# Mutating a helical minibinder against a Trichuris zinc binding protein

The binder covers an acidic stretch of β-strands and adjoining loops on the CXXC motif containing zinc binding protein from Trichuris. It has 87 residues and meets this surface mainly through its third and fourth helices.

Target sequence: MPKFALELKFTCENLRELSPSYPCFRWLLKLKCTGCGEMTDKWQYIIEEEKFEIPSSRGQANFLCKCKLCGEQSSVDIIKNSTRSYKTDLTQMWQRMVVFDCRGMEPIDYNPDGGWTVVSSKSNATYEYISLDENEWLEYDEEGRVQLSIGSVEHRFVRV

Starting binder sequence: MDLIDELERAIRNALGPVLSRYANLIRRFIDELRRRERRGSENYVREVLFVFRRFLRELFRRLPDERIRRAIFRLLRRFFRRVIAQQ

Computed backbone of the complex, before any changes:
């Protein structure tokens, strides 16, 4: 039941693809305990390819933790087939990128950090594992003779 | 007025009241752009991009205001488009 979609809004220039780089793309979240409100102080890495056994269960999740204050066992799982590329022809529009099934904690912040793939709309130039440090990225597509850019990244969580 | 002078003026205007904190950084950035321009390299576009990345990293580490950051990034993109067009 407690599912949260991560929606992103990128400002893109001259890109025909903007997507997570695989394998092991990292969704960086800060989480808040639903029981006591304690928040994680570090970025938590949610990786779809990583599976952990849920205590006293036959189930698995992509991330497990216990609240450091109240001890409540929590998990985050990426909903199967919920990850998306950003549709660059719809720049500056909120788009759903991934859905998390959160138990015991809820997401309160997101960091796009790095690990993204972009492809030029003016050539076949491809840039993998790019960093979005400071929420911006600039490059020169020499074949297409254009600049490529991501000018801002905004995020929100939507309960689904 | 040339493109680099225009860029310098625009950046100084965008920083406004906090300009004095970053004056040395701006001067080094502009000086470096001029050195690369005078060199006349066939790789000038790539050299400008390198100088931009260093400048943004140094500036944004010290500048917390997101509105000013976005304004400066837009100025750099506008200048870069003009540099590309001249090649």
């Amino acid at each position: 039941m407690p599912k949260f979609a991560l929606e992103l809004k990128f400002t893109c220039e001259n890109l025909r693809e903007l997507s997570p780089s695989y394998p092991c793309f990292r969704w960086l979240l800060k989480l808040k305990c639903t029981g006591c409100g304690e928040m994680t102080d570090k970025w938590q890495y949610i990786i779809e390819e990583e599976k952990f056994e849920i205590p006293s269960s036959r189930g698995q999740a992509n991330f497990l933790c216990k609240c450091k204050l109240c001890g409540e066992q929590s998990s985050v799982d990426i909903i199967k087939n919920s990850t998306r590329s950003y549709k660059t022809d719809l720049t500056q529009m909120w788009q759903r990128m991934v859905v998390f099934d959160c138990r015991g904690m809820e997401p309160i912040d997101y960091n796009p950090d790095g690990g993204w793939t972009v492809v030029s709309s003016k050539s076949n130039a491809t840039y993998e594992y790019i960093s979005l440090d400071e929420n911006e990225w600039l490059e020169y597509d020499e074949e297409g003779r254009v600049q490529l850019s991501i000018g801002s990244v905004e995020h929100r969580f939507v309960r689904v | 007025m040339d493109l680099i002078d225009e860029l310098e003026r625009a950046i100084r205007n965008a920083l406004g009241p906090v300009l004095s904190r970053y004056a040395n950084l701006i001067r080094r950035f502009i000086d470096e752009l001029r050195r690369r321009e005078r060199r006349g390299s066939e790789n000038y576009v790539r050299e400008v991009l390198f100088v931009f990345r260093r400048f943004l990293r140094e500036l944004f580490r010290r500048l917390p205001d997101e509105r000013i950051r976005r304004a400066i990034f837009r100025l750099l993109r506008r200048f870069f488009r003009r540099v590309i067009a001249q090649q």

On the target, Leu138 and Tyr140 form a hydrophobic patch beside Gln147, Ser149 and Gly151, with Glu13, Glu134, Glu136 and Glu139 around it. The starting binder lays nonpolar side chains over the patch and pairs arginines with several of the glutamates.

All structures and binding effects described here come from computational prediction, not from laboratory measurement. Each round tests one binder mutation against the parent sequence, the best design up to that point.

## Round 1: R77L

With R77L, the design comes out far behind in the prediction. Arg77, on the binder's fourth helix, forms a salt bridge with the target's Glu13. Leucine has no charge to offer that carboxylate, and the variant has no reliable modelled position on the target.

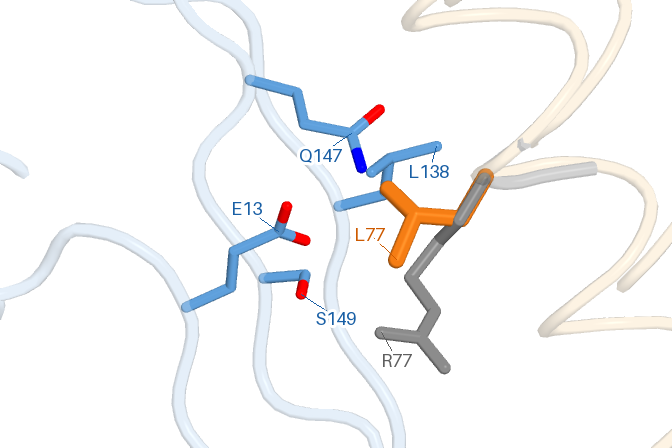
R77L overlaid on the parent pose near Glu13 and Gln147, with the old side chain gray, the new one orange and target residues blue. Here and below, any dashes link polar atoms that lie close in one sampled model; the text goes by what most predictions agree on, which may be fewer bonds.

## Round 2: I84R

I84R is predicted to bind much worse. Near the end of the fourth helix, Ile84 rests against the target's Tyr140 and Gln147. The arginine variant cannot be placed with confidence, which suggests that a long, charged side chain is a poor substitute for compact hydrocarbon here, even on an acidic target.

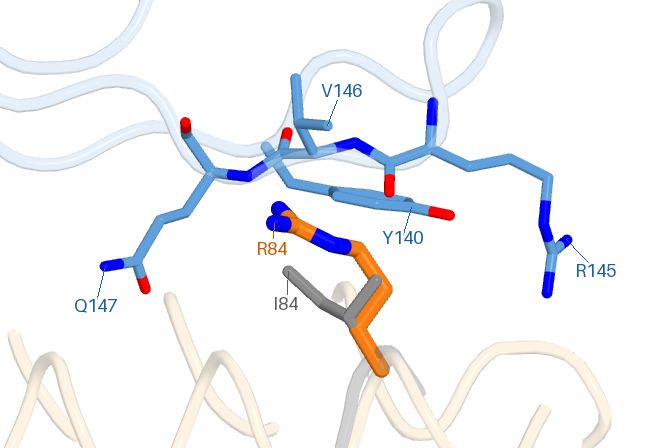
I84R overlaid on the parent pose beside target residues Tyr140, Arg145 and Gln147.

## Round 3: Q87D

Predicted affinity is lower for Q87D. The binder's C-terminal Gln87 hydrogen-bonds through its backbone to the target's Arg145. Aspartate might seem a natural partner for that arginine, but the modelled binding mode becomes uncertain. Since the original bond uses the backbone, the contacts do not readily explain the loss.

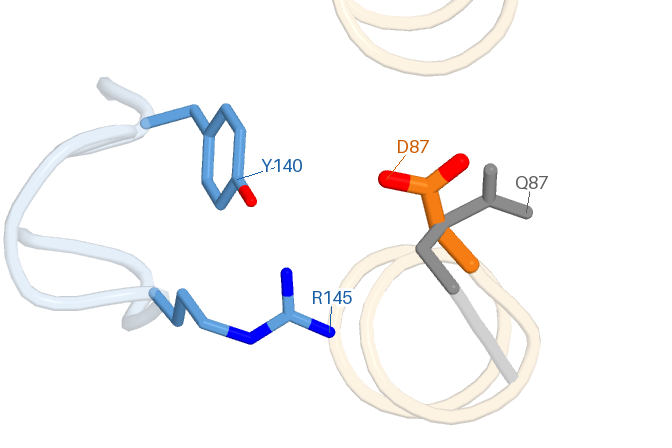
Q87D with target residues Tyr140 and Arg145.

## Round 4: F73L

F73L is computed to be strongly unfavorable. From the fourth helix, Phe73 lies across the target's Glu136, Leu138, Ser149 and Gly151, and no dependable pose emerges with leucine. Glycine leaves a strand surface open, and a flat ring probably covers it better than a smaller, branched side chain.

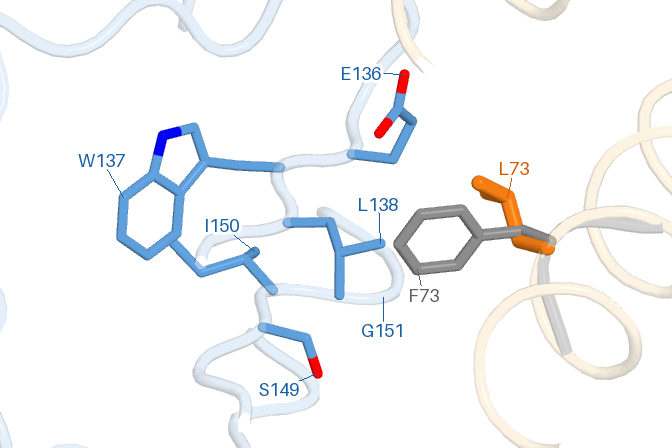
F73L overlaid on the parent pose among target residues Glu136, Leu138, Ser149 and Gly151.

## Round 5: F73H

The F73H variant is expected to be a much weaker binder. Histidine keeps a flat ring at the site over the target's Ser149 and Gly151, yet its complex is also uncertain. Together with F73L, this suggests that the site needs both the breadth and the nonpolar character of phenylalanine.

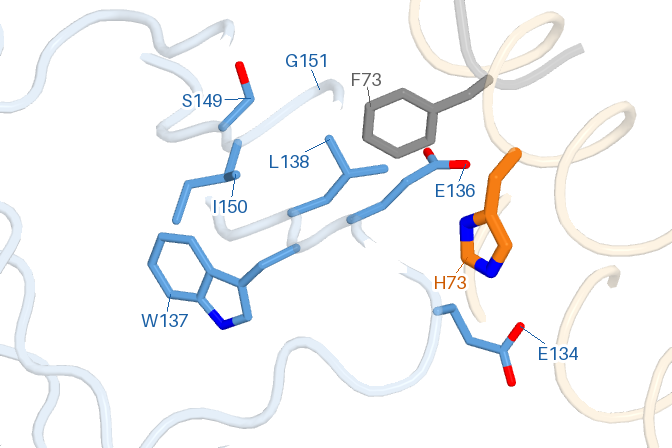
F73H with target residues Glu136, Leu138, Ser149 and Gly151.

## Round 6: Q87K

Q87K comes out behind in the prediction. Lysine forms a salt bridge with the target's Glu142 in place of the backbone hydrogen bond to Arg145. An exposed ion pair at a chain end may be worth little. Neither charge tried at this position improves on neutral glutamine in the model.

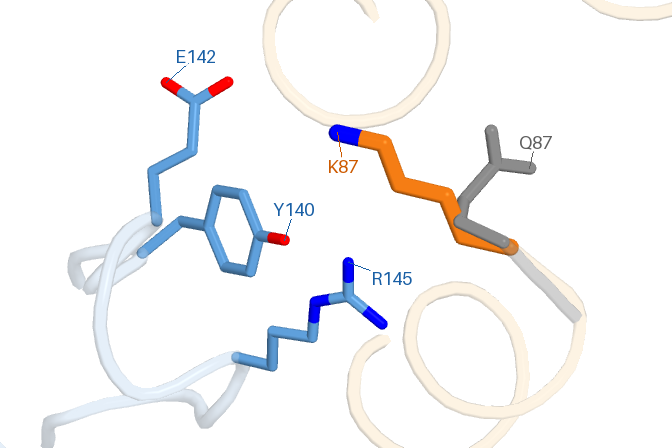
Q87K with target residues Tyr140, Glu142 and Arg145.

## Round 7: R77E

Predicted affinity is far lower with R77E. The mutation replaces the salt bridge to the target's Glu13 with a likely repulsion between carboxylates, and the binder's placement becomes unreliable. Neutral leucine also fares badly, so losing arginine may be enough to account for the result.

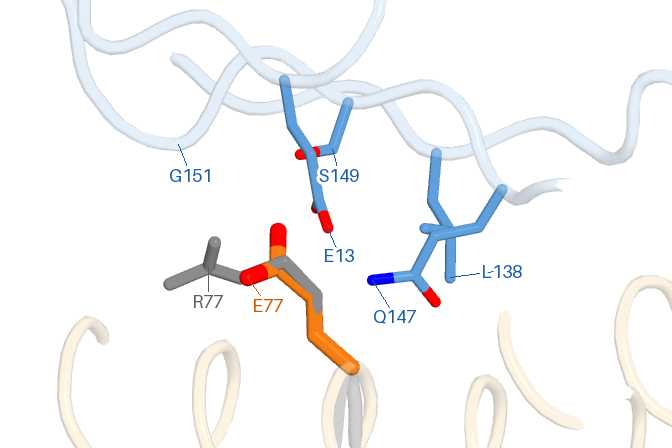
R77E overlaid on the parent pose near target residues Glu13, Gln147 and Ser149.

## Round 8: R77V

R77V is likewise predicted to bind far worse. Valine is short, uncharged and less suited to a helix, and it yields no trustworthy complex. All three replacements of Arg77 remove the positive charge facing the target's Glu13, the simplest shared explanation.

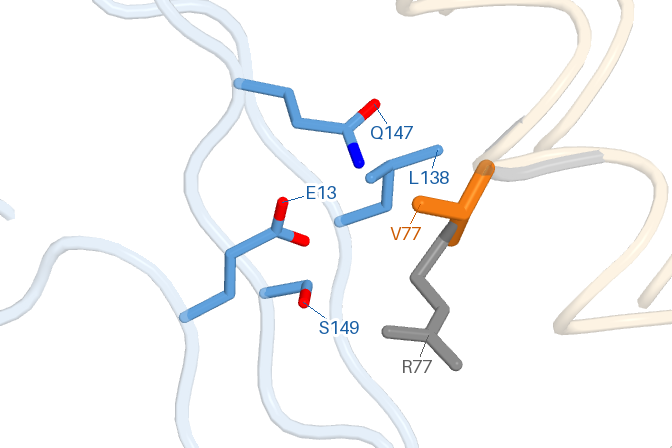
R77V overlaid on the parent pose near target residues Glu13, Gln147 and Ser149.

## Round 9: L49Q

L49Q is computed to be highly unfavorable. Leu49, on the binder's third helix, sits against the target's Leu138 and Glu139. With glutamine, the model does not settle on a clear arrangement, plausibly because a polar amide is costly to bury beside Leu138.

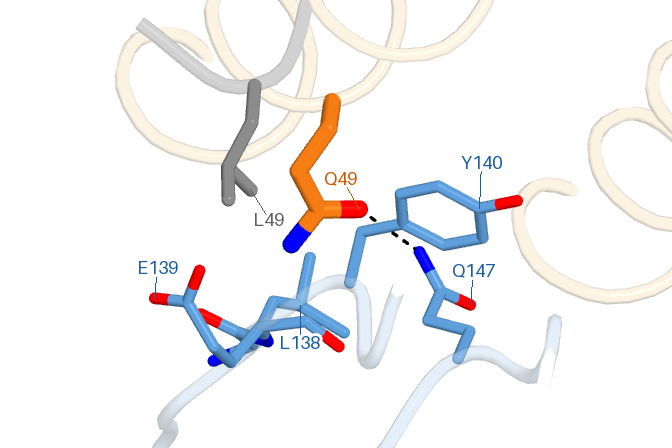
L49Q with target residues Leu138, Glu139 and Tyr140.

## Round 10: L76V

L76V comes out ahead in the prediction and becomes the parent sequence. Leu76, on the fourth helix, has no consistent contact with the target. Valine just grazes the target's Leu138, while the binder's Phe73 loses its contact with that residue. These shifts do not explain the gain, although a smaller side chain might let the helices settle more comfortably.

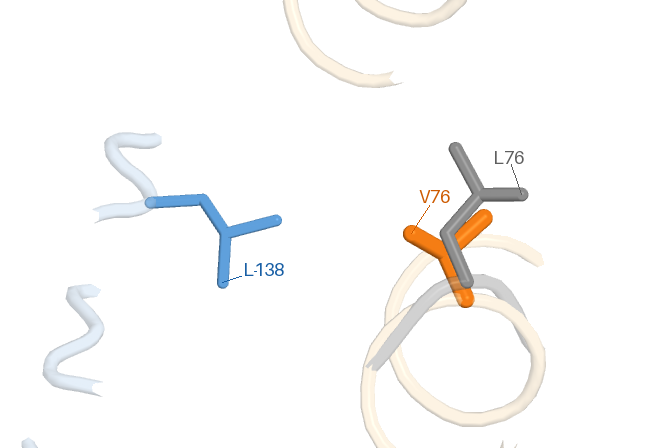
L76V beside the target's Leu138.

## Round 11: L49F

Against the new parent sequence, L49F is expected to be a far weaker binder. The ring keeps leucine's contacts with the target's Leu138 and Glu139 and adds Tyr140. The binder's Phe73 also regains Leu138, and Ile84 reaches Val146.

On the third helix, however, Phe52 loses the target's Leu138, Arg53 loses its hydrogen bond to the Leu138 backbone, and Leu56 leaves Glu136. The extra bulk appears to displace this helix. With L49Q, the result suggests that both size and hydrophobicity matter here.

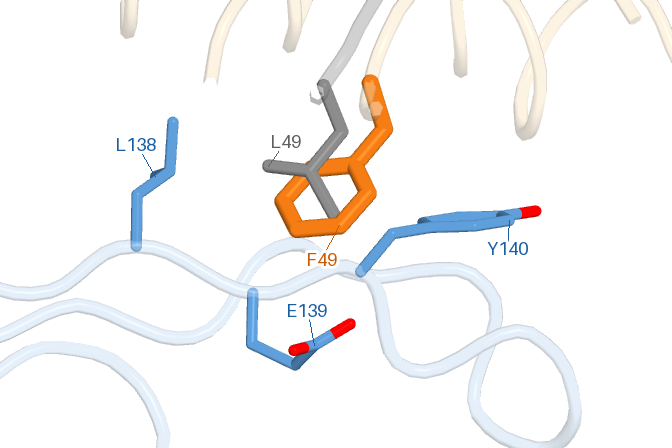
L49F with target residues Leu138, Glu139 and Tyr140.

## Round 12: F80N

F80N leaves predicted affinity much lower. Phe80, on the fourth helix, covers the target's Leu138, Tyr140 and Gln147, whereas asparagine offers only a hydrogen bond to Gln147. The binder's Arg46 also loses its bonds to Glu139 and the Tyr140 backbone, and Phe52 loses Leu138. The ring thus seems to support the seating of the neighboring helix as well.

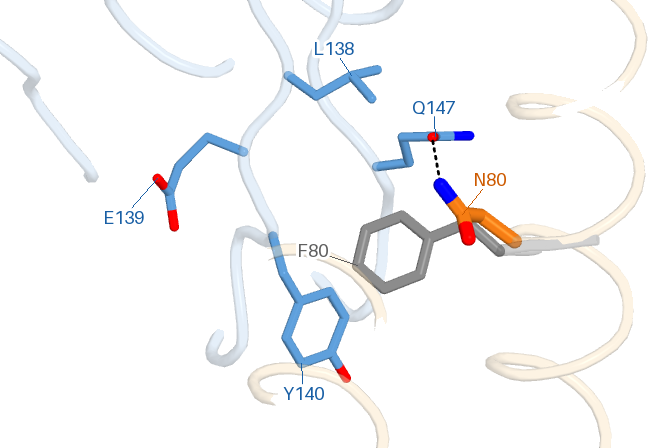
F80N with target residues Leu138, Tyr140 and Gln147.

## Round 13: V76R

The V76R variant falls far behind in the prediction. Arginine trades valine's light touch on the target's Leu138 for a salt bridge with Glu136. Meanwhile, the binder's Phe52 separates from Leu138, Leu56 from Glu136, and Arg57 from its salt bridge partner Asp133. The order of valine, then leucine, then arginine is consistent with a position that has little room.

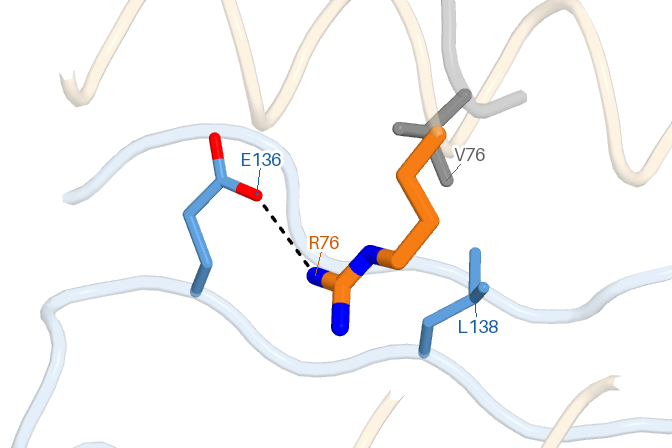
V76R with target residues Glu136 and Leu138.

## Round 14: R46M

R46M is predicted to bind substantially worse. On the third helix, Arg46 forms a salt bridge with the target's Glu139 and a hydrogen bond to the Tyr140 backbone. Methionine can make neither and instead leans on Tyr140 and Glu142. The binder's Phe73 regains Leu138, but Arg57 loses Asp133. The added packing apparently cannot replace these polar anchors.

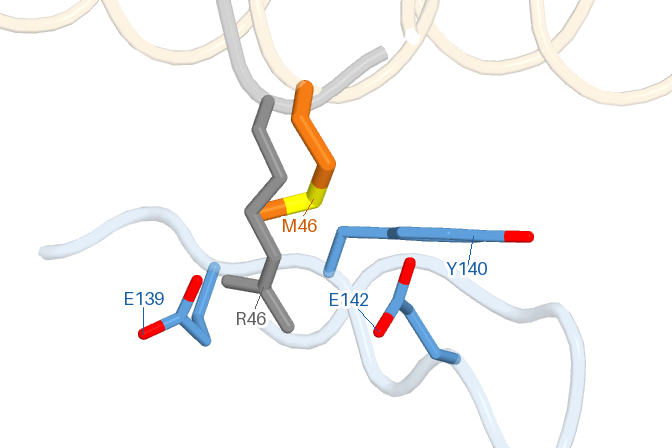
R46M with target residues Glu139, Tyr140 and Glu142.

## Round 15: R69G

R69G is computed to be very unfavorable. Arg69, early in the fourth helix, pairs with Glu134 in a target loop, and the glycine variant lacks a well-defined pose. Glycine both removes the salt bridge and tends to destabilize helices, and this round cannot separate the two effects.

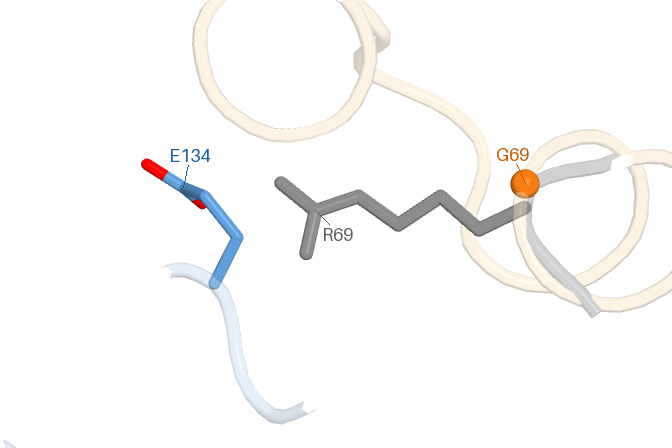
R69G overlaid on the parent pose near the target's Glu134.

## Round 16: F73R

F73R is expected to be a weaker binder. In the current parent sequence, Phe73 contacts the target's Glu136, Ser149, Ile150 and Gly151. Arginine retains only Glu136, without a salt bridge, and the binder's Phe52, Leu56 and Arg57 lose Leu138, Glu136 and Asp133, respectively. Like leucine and histidine, it seems unable to cover the strand as phenylalanine does.

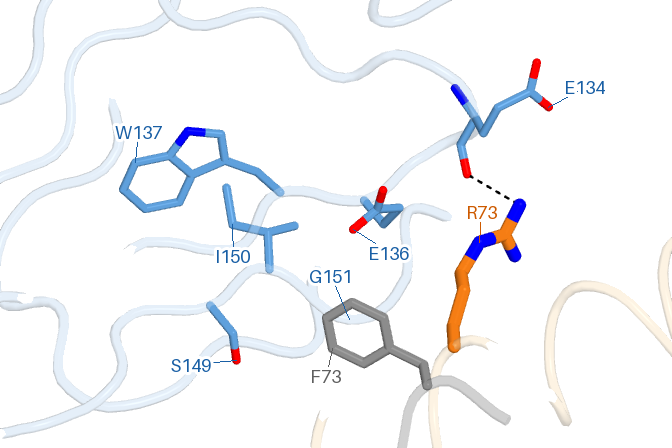
F73R with target residues Glu136, Ser149, Ile150 and Gly151.

## Round 17: F52L

With F52L, predicted affinity is higher, and the mutation joins L76V in the parent sequence. Phenylalanine and leucine at this third-helix position both contact the target's Leu138, so the contacts alone do not account for the gain. Leucine may simply fit more easily while keeping the site hydrophobic.

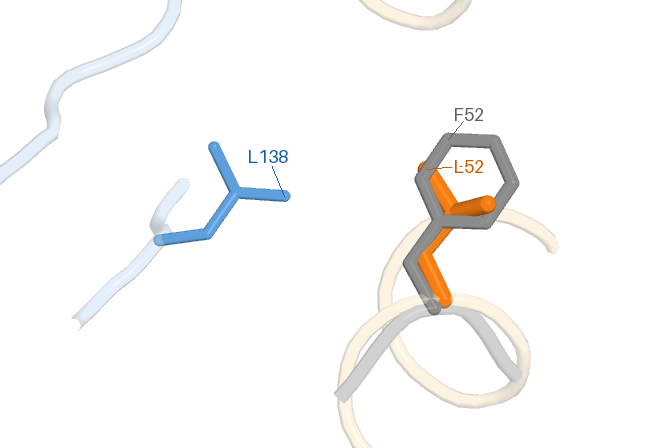
F52L beside the target's Leu138.

## The resulting design

The best design overall is F52L/L76V. It is predicted to bind far better than the starting binder, and its interface is modelled with confidence.

Final binder sequence: MDLIDELERAIRNALGPVLSRYANLIRRFIDELRRRERRGSENYVREVLFVLRRFLRELFRRLPDERIRRAIFRLVRRFFRRVIAQQ

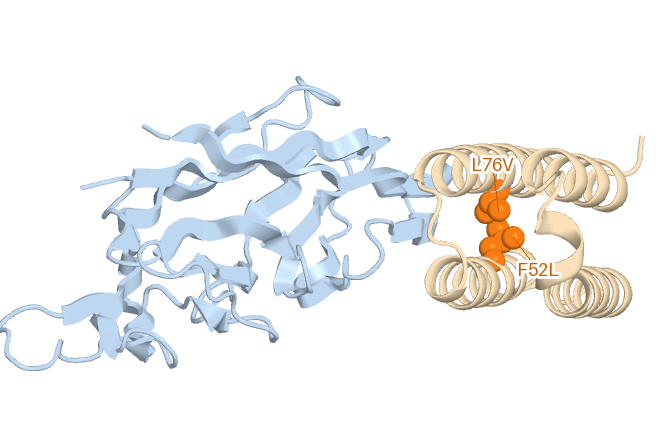
The whole final complex, with the target pale blue, the binder pale orange and the side chains changed by F52L/L76V as orange spheres.

## What this target wants from a binder

The predictions favor a closely fitted hydrophobic center over the target's Leu138 and Tyr140. On the binder, this means leucine at 49, phenylalanine at 80 and isoleucine at 84, with another phenylalanine at 73 covering the target strand from Ser149 to Gly151. At binder positions 52 and 76, near Leu138, they favor trimming to leucine and valine while staying nonpolar.

Around this center, the predictions favor arginines facing the target's acids: Arg46 with Glu139, Arg69 with Glu134 and Arg77 with Glu13. The binder's Arg53, Arg57 and Arg81 also form modelled salt bridges, but no mutation tests them. At the binder's C-terminus, glutamine is preferred to aspartate or lysine.

The changes to avoid, according to the model, are removing the tested arginines, putting polar or charged groups into the hydrophobic center, and adding bulk at 49 or 76. A new contact is not enough in itself: Q87K, V76R and F80N each gain a polar bond, yet each gives up existing contacts and has lower predicted affinity.